Nanobody mutations at the MepB interface

The target is the MepB protein from Bacillota, possibly a single domain of it: MDDKNFIRYIGDYRVHDSSIETILQNEDIIQVYLISNENEKIIVTFIDVKSMKSNRPEGMILYSISEMKEQPPFRKFIFVNWDEDNDASLEIIAKDCIFNN

The starting nanobody, numbered sequentially along its chain: QVQLVESGGGSVQAGGSLRLSCVASGDVDSILILGWFRQAPGKEREGVAALDVVFGRTYYADSVKGRFTVSLDNAKNTVYLQMNSLKPEDTALYYCAANTAPYPLSIRPKRFGYWGQGTQVTVSA

Structure prediction before any mutation:
């Protein structure tokens, strides 16, 4: 990941050490269901999704959700895998990102 | 760009203590992880300790656990390495390093893009 393209971490501290439970897609909306390390359910909803690139994302333990620079009006979100030796991955390009509990 | 300047190295007898300081300047708000590394003559550079500035997590090499403590003074942009119960095998050139990319917390040298010039620590028997 290029450090000059990093914008911010998305969400609050509960995203750190959470795992991806499931991913639901309906047209251009994607909902990513996370389970925190305290077993709290966290729903991240992506709006006007342009693309999703993934490799076995369910069960991935997150270090963070990191926003990276993208051509406006789109935003790029990388779900950062704690385990650098595991190739599980999830990247979403969308116009917006909303946390619902 | 981030600049890192270490200080506090010196010579001590085995069992002694030293505190290293590393002052960060430049684009300090971009720093995500601060780390301490060391290199003894003829050896590979190895990770000693690291601190995630955002999540507050720390990580230590097994060889220093319980003896070394990494800490941060955000107001002074200064990371410290408190080294207690020093052994001759701790003798090395100690480097401060910074990571500005969103990688997981690590003491792998390749994850760090900015490096200080080092401060020498010598521990005599």
């Amino acid at each position: 990941m290029d450090d000059k393209n990093f914008i911010r971490y998305i969400g609050d501290y509960r995203v750190h050490d959470s795992s991806i439970e499931t991913i639901l897609q309906n047209e251009d909306i994607i909902q990513v269901y996370l389970i925190s390390n305290e077993n709290e359910k966290i729903i991240v909803t992506f709006i006007d999704v342009k693309s999703m690139k993934s490799n076995r994302p369910e069960g991935m333990i997150l270090y963070s959700i990191s926003e990276m620079k993208e051509q406006p009006p789109f935003r790029k979100f990388i779900f950062v895998n704690w385990d650098e030796d595991n190739d599980a991955s999830l990247e979403i390009i969308a116009k917006d990102c909303i946390f619902n509990n | 760009q981030v600049q890192l300047v270490e200080s506090g190295g010196g010579s001590v007898q085995a069992g002694g203590s030293l505190r290293l300081s590393c002052v960060a300047s430049g684009d300090v708000d971009s720093i995500l992880i601060l780390g301490w590394f060391r290199q003894a003559p003829g050896k590979e550079r190895e990770g000693v300790a690291a601190l995630d500035v955002v999540f507050g997590r720390t990580y230590y090499a097994d060889s220093v656990k319980g003896r070394f403590t990494v800490s941060l003074d955000n107001a002074k942009n200064t990371v410290y390495l408190q080294m207690n119960s020093l052994k001759p095998e701790d003798t090395a050139l100690y480097y401060c390093a910074a990571n500005t990319a969103p990688y997981p917390l690590s003491i792998r040298p390749k994850r760090f893009g900015y490096w200080g010039q080092g401060t020498q620590v010598t521990v005599s028997a």

All structures and outcomes here are computed predictions, and none comes from an experiment.

1. In the binder's CDR2, V54 packs on target Y9, while R57 forms a salt bridge with target D17 and rests on W82. Is V54L/R57L beneficial, detrimental or neutral against the reference, the best design so far? It is predicted to be highly detrimental, with no reliable binding pose. Leucine cannot pair with D17, a plausible cause, though V54L may contribute.

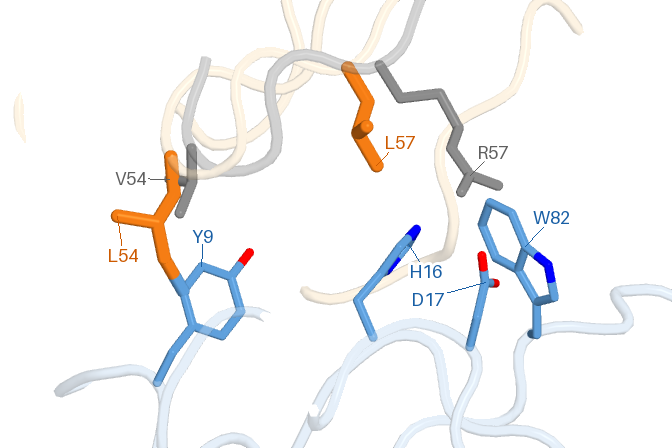
V54L/R57L is shown near target Y9, H16, D17 and W82, with old side chains gray, new ones orange and target residues blue. Each close-up shows one of several predicted models, with close polar atoms joined by dashes; the description keeps to bonds found in a majority of the models.

2. In CDR3, A101 touches target D3, and R108 pairs with target E84 and D85. How does A101V/R108K affect predicted binding? Negatively. V101 also reaches target M1, but K108 holds only E84, and binder L32 leaves target Y9. Lysine may span neighboring acids less well than arginine, or valine may displace the loop.

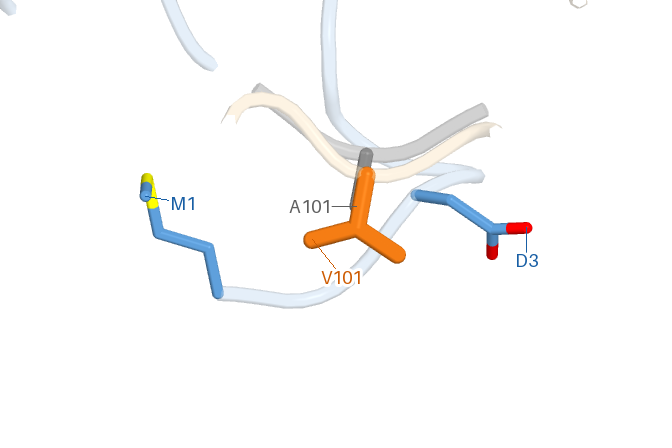
A101V is shown beside target M1 and D3.

3. CDR3's P102 sits against target M1, F6, S66 and M68, and P104 against target Y63, V80, W82 and E84. Does P102H/P104T undermine what the reference does well? Yes, severely, in the prediction, which finds no dependable pose. The prolines probably both stiffen the loop and fit these largely nonpolar patches.

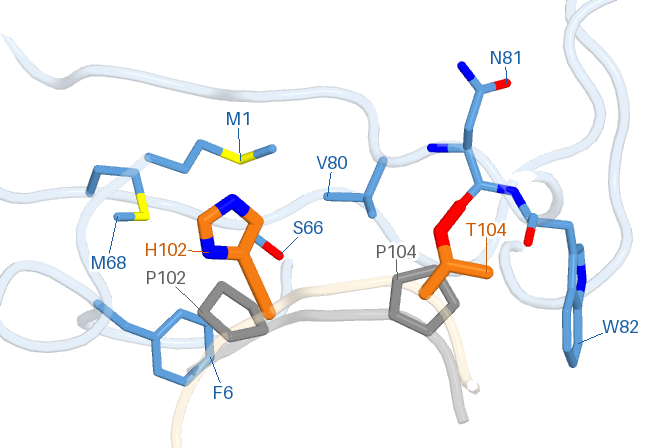
P102H/P104T is shown among target M1, F6, S66, M68, V80, N81 and W82.

4. Binder T100 hydrogen-bonds to target D3, close to where P102 meets target M1 and F6. Does T100L/P102V show enhanced predicted affinity? No, it is greatly diminished, and the binder's placement is uncertain. Leucine lacks threonine's hydroxyl, and valine, though nonpolar, lacks proline's ring. Either loss could be responsible.

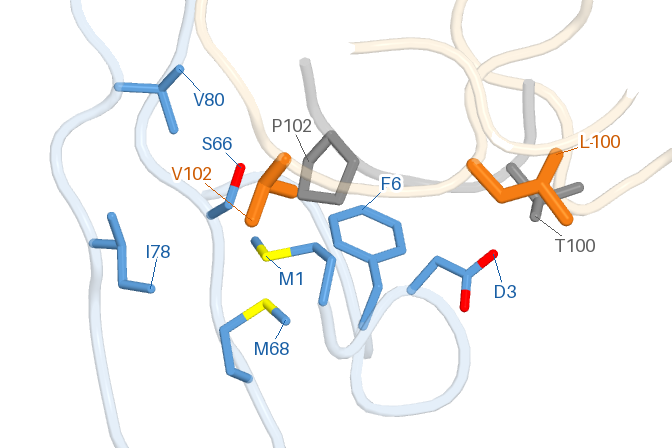
T100L/P102V is shown with target M1, D3, F6, S66, M68, I78 and V80.

5. I33 in CDR1 has no lasting target contact, whereas P102 lies on the patch around target F6 and M68. Should we worry that I33V/P102D might wreck binding? Yes, binding is predicted to worsen sharply, with no credible pose. Burying a charge there is probably costly, although I33V is not tested alone.

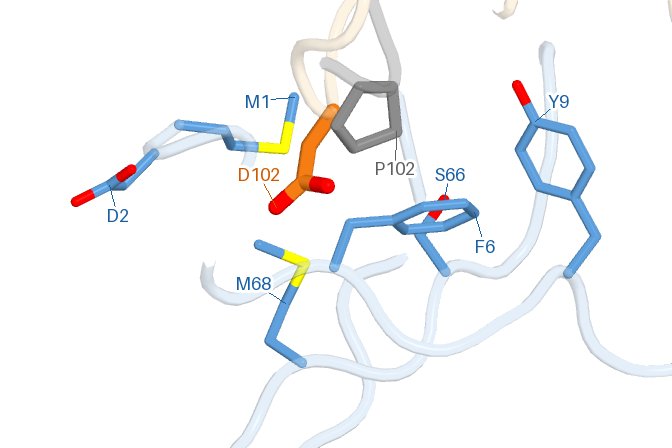
P102D, overlaid on the reference pose, is shown with target M1, D2, F6, Y9, S66 and M68.

6. CDR3's Y103 packs on target M1 and hydrogen-bonds to its backbone, while binder K110 makes no consistent contact. Is Y103R/K110E beneficial, detrimental or neutral? It is predicted to be beneficial and becomes the reference. R103 forms a salt bridge with target E84, which binder R108 releases, and E110 stays off the target. Arginine suits this acidic spot, but E110 could also help indirectly.

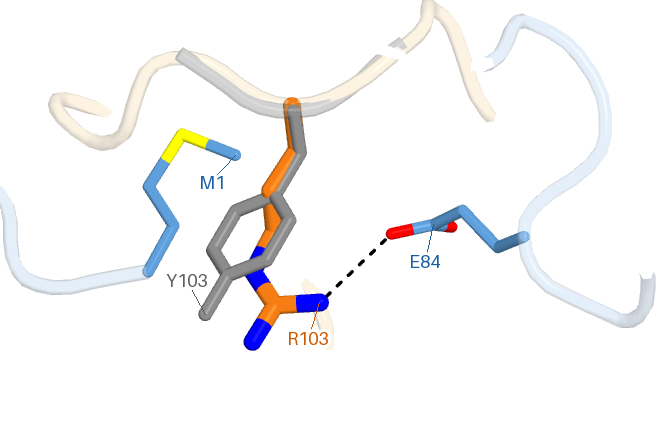
Y103R is shown with target M1 and E84.

7. CDR3's R103 and R111 both pair with target E84. What does R103M/R111H do to predicted binding? It weakens it greatly. M103 only grazes target Y63, H111 hydrogen-bonds to E84, and binder R108 regains its bridge to E84. That seems too little to make up for removing both positive charges.

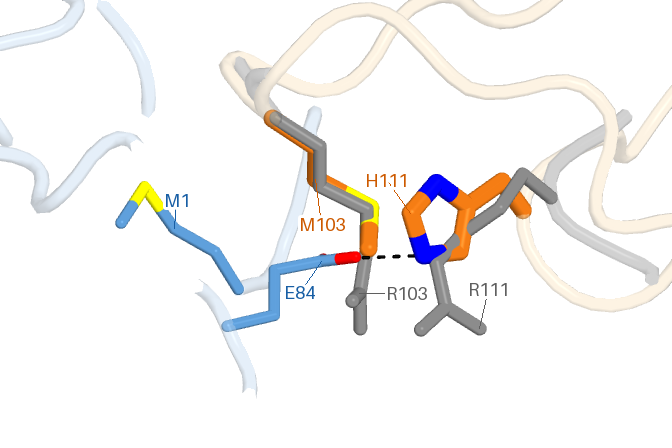
R103M/R111H is shown near target M1 and E84.

8. Binder R103 pairs with target E84, and R108 with target D85. Does R103Y/R108K undermine the reference? No, it keeps pace in the prediction, and the reference stands. Y103 recovers its packing and backbone hydrogen bond with target M1, while K108 just brushes E84. The M1 contacts may offset the lost bridges, so design 6's gain cannot simply be credited to arginine.

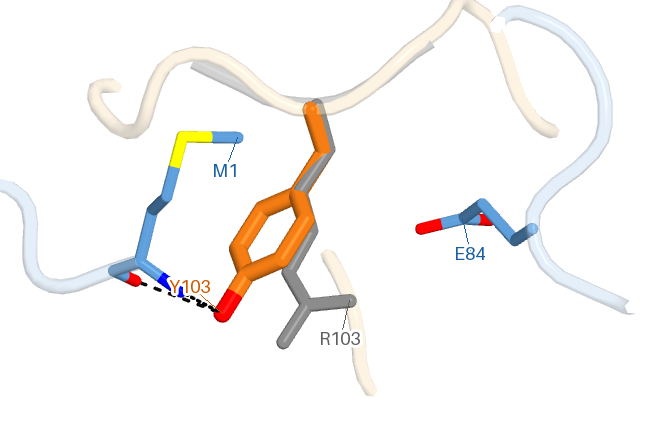
R103Y is shown with target M1 and E84.

9. Neither V53 in CDR2 nor N99 in CDR3 holds a steady target contact. Does V53P/N99S show enhanced affinity? Yes, predicted affinity is enhanced, and this becomes the reference. The new residues also stay off the target, so contacts do not explain the gain. Proline might steady CDR2, but neither mutation is isolated.

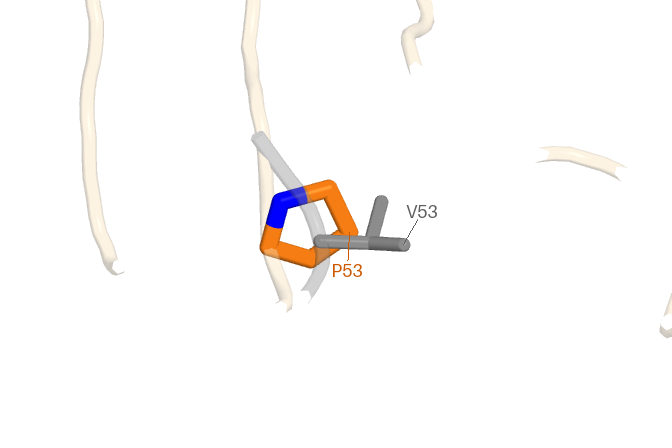
V53P is shown with no target residue near enough to draw.

10. CDR1's L32 packs on target F6 and Y9, and CDR3's P104 on target Y63, V80, W82 and E84. Is L32I/P104N cause for worry? Yes, binding is predicted to be much worse. I32 keeps both aromatic partners, while N104 hydrogen-bonds to the W82 backbone but loses V80 and E84. The pose shifts, and despite further new hydrogen bonds, binder P102 leaves F6 and R103 loses E84. Proline at 104 probably helps hold CDR3 in register.

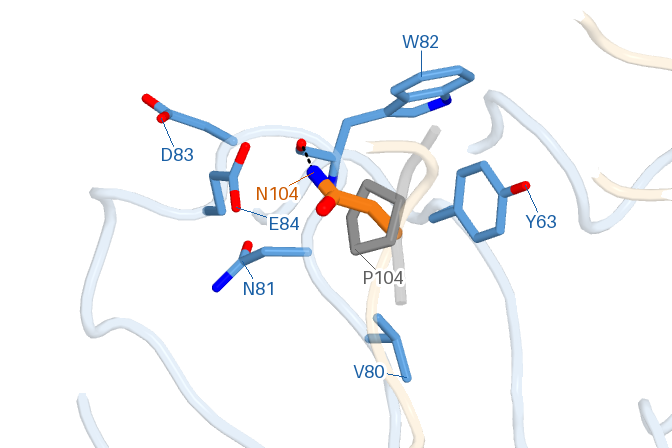
P104N is shown with target Y63, V80, N81, W82, D83 and E84.

11. CDR2's F55 nestles among target Y9, H16, Y63 and S64, while R57 engages target H16, D17 and W82. Would you call F55L/R57Q beneficial, detrimental or neutral? It is strongly detrimental, as modelled. L55 retains only the tyrosines, and Q57 only H16. The binder shifts, its D52 gaining target Y9 while T100 loses its bond to D3 and P102 leaves M1 and F6. The aromatic ring and positive charge may together anchor CDR2.

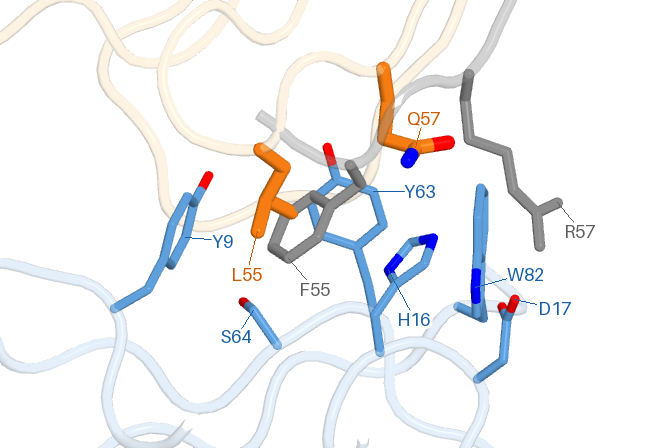
F55L/R57Q is shown with target Y9, H16, D17, Y63, S64 and W82.

12. Binder F55 occupies the site between target Y9, H16, Y63 and S64, and R108 pairs with target D85. How is binding affected by F55W/R108E? Very negatively, the prediction says. W55 loses S64, and E108 has no stable partner. CDR3 picks up other contacts, but P102, P104 and L105 lose target S66, V80 and Y63, respectively. Tryptophan may be too bulky, and the target's acids may repel glutamate.

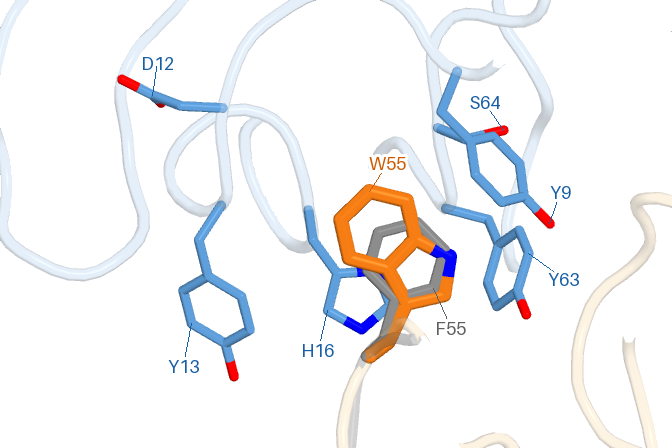
F55W is shown among target Y9, D12, Y13, H16, Y63 and S64.

13. Binder L32 rests on target F6 and Y9, and CDR3's L105 on target Y63. Does L32M/L105K undermine the reference? Yes, predicted binding falls steeply, and no trustworthy pose emerges. A charged lysine may suit Y63 poorly, and flexible methionine may pack less snugly than leucine.

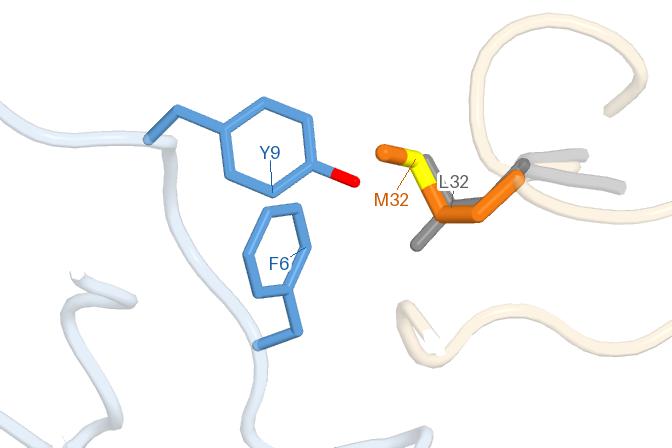
L32M is shown beside target F6 and Y9.

14. Binder F55 contacts target Y9, H16, Y63 and S64, and P102 contacts target M1, F6, S66 and M68. Does F55L/P102W improve on the reference's affinity? No, computed affinity is far lower, with no well-defined pose. Leucine may underfill one site while tryptophan crowds the other. Every replacement of P102 so far loses the pose, though always alongside another mutation.

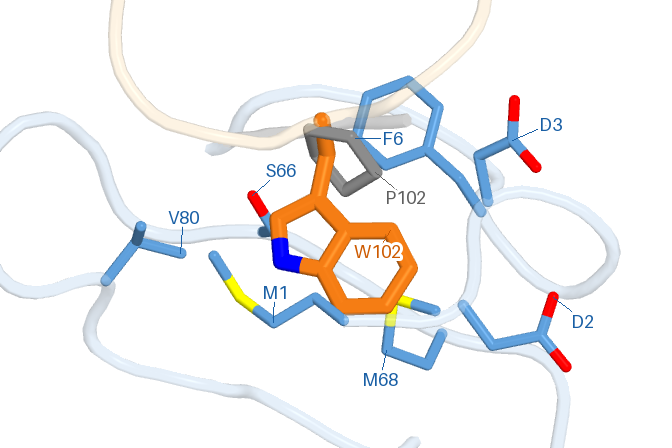
P102W is shown with target M1, D2, D3, F6, S66, M68 and V80.

15. CDR3's R111 packs against target E84 and forms a salt bridge with it, while neighboring F112 has no regular target contact. Might R111K/F112Y wreck binding? No, it seems to leave predicted binding alone, and the reference stays. K111 preserves both interactions and Y112 remains off the target, suggesting that either positive side chain serves at 111.

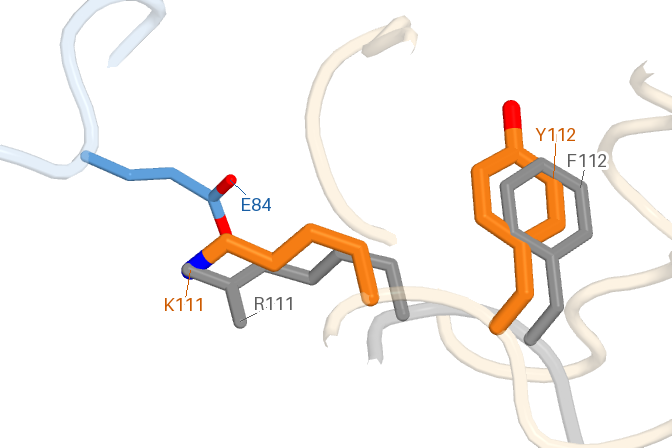
R111K/F112Y is shown near target E84.

16. CDR2's G56 makes no persistent contact, and CDR3's L105 packs on target Y63. Is G56R/L105P beneficial, detrimental or neutral? It is predicted to be beneficial and becomes the reference. P105 keeps Y63, and R56 finds no steady partner. Binder R57 gains packing on target H16, while P104 leaves target V80. Proline may stiffen CDR3 while keeping a nonpolar contact, but the credit cannot be divided.

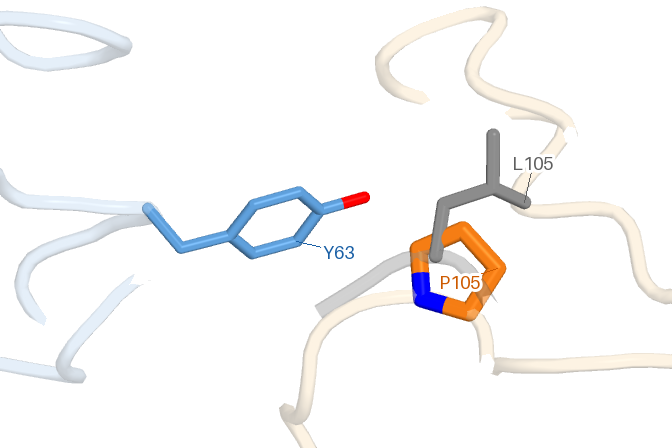
L105P is shown against target Y63.

The best design overall is design 16, carrying V53P/G56R/N99S/Y103R/L105P/K110E. It has a confidently modelled interface and is predicted to bind far better than the starting nanobody.

Its sequence is: QVQLVESGGGSVQAGGSLRLSCVASGDVDSILILGWFRQAPGKEREGVAALDPVFRRTYYADSVKGRFTVSLDNAKNTVYLQMNSLKPEDTALYYCAASTAPRPPSIRPERFGYWGQGTQVTVSA

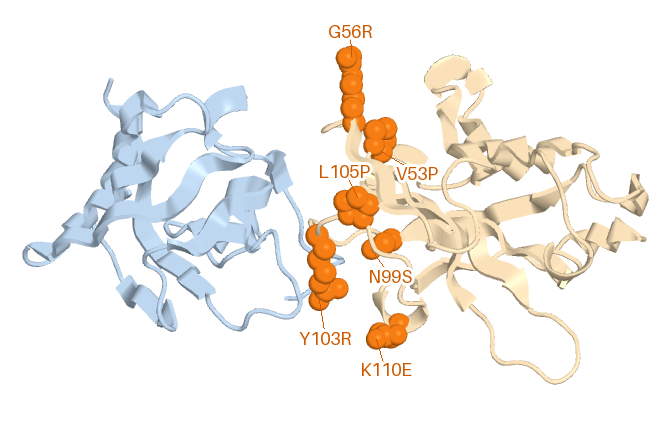
The final complex shows the target in pale blue, the binder in pale orange and the side chains changed from the start as orange spheres.

Against MepB, the predictions favor compact, rigid, nonpolar residues in CDR3: P102 on target M1, F6, S66 and M68, P104 on Y63, W82 and E84, and P105 on Y63. In CDR2 they favor phenylalanine at 55, among target Y9, H16, Y63 and S64, and arginine at 57, reaching H16, D17 and W82. Binder L32 and V54 add nonpolar packing on target F6 and Y9, while D52 and T100 hydrogen-bond to target Y63 and D3.

The predictions also favor positive charge facing target E84 and D85, supplied by binder R103, R108 and R111. There is some latitude, since lysine serves at 111 and Y103 with K108 performs comparably. They disfavor replacing P102 or P104, resizing F55, neutralizing R57, placing lysine at 105 or glutamate at 108, and removing the charges at 103 and 111 together. Because mutations come in pairs throughout, each single-position preference remains an inference.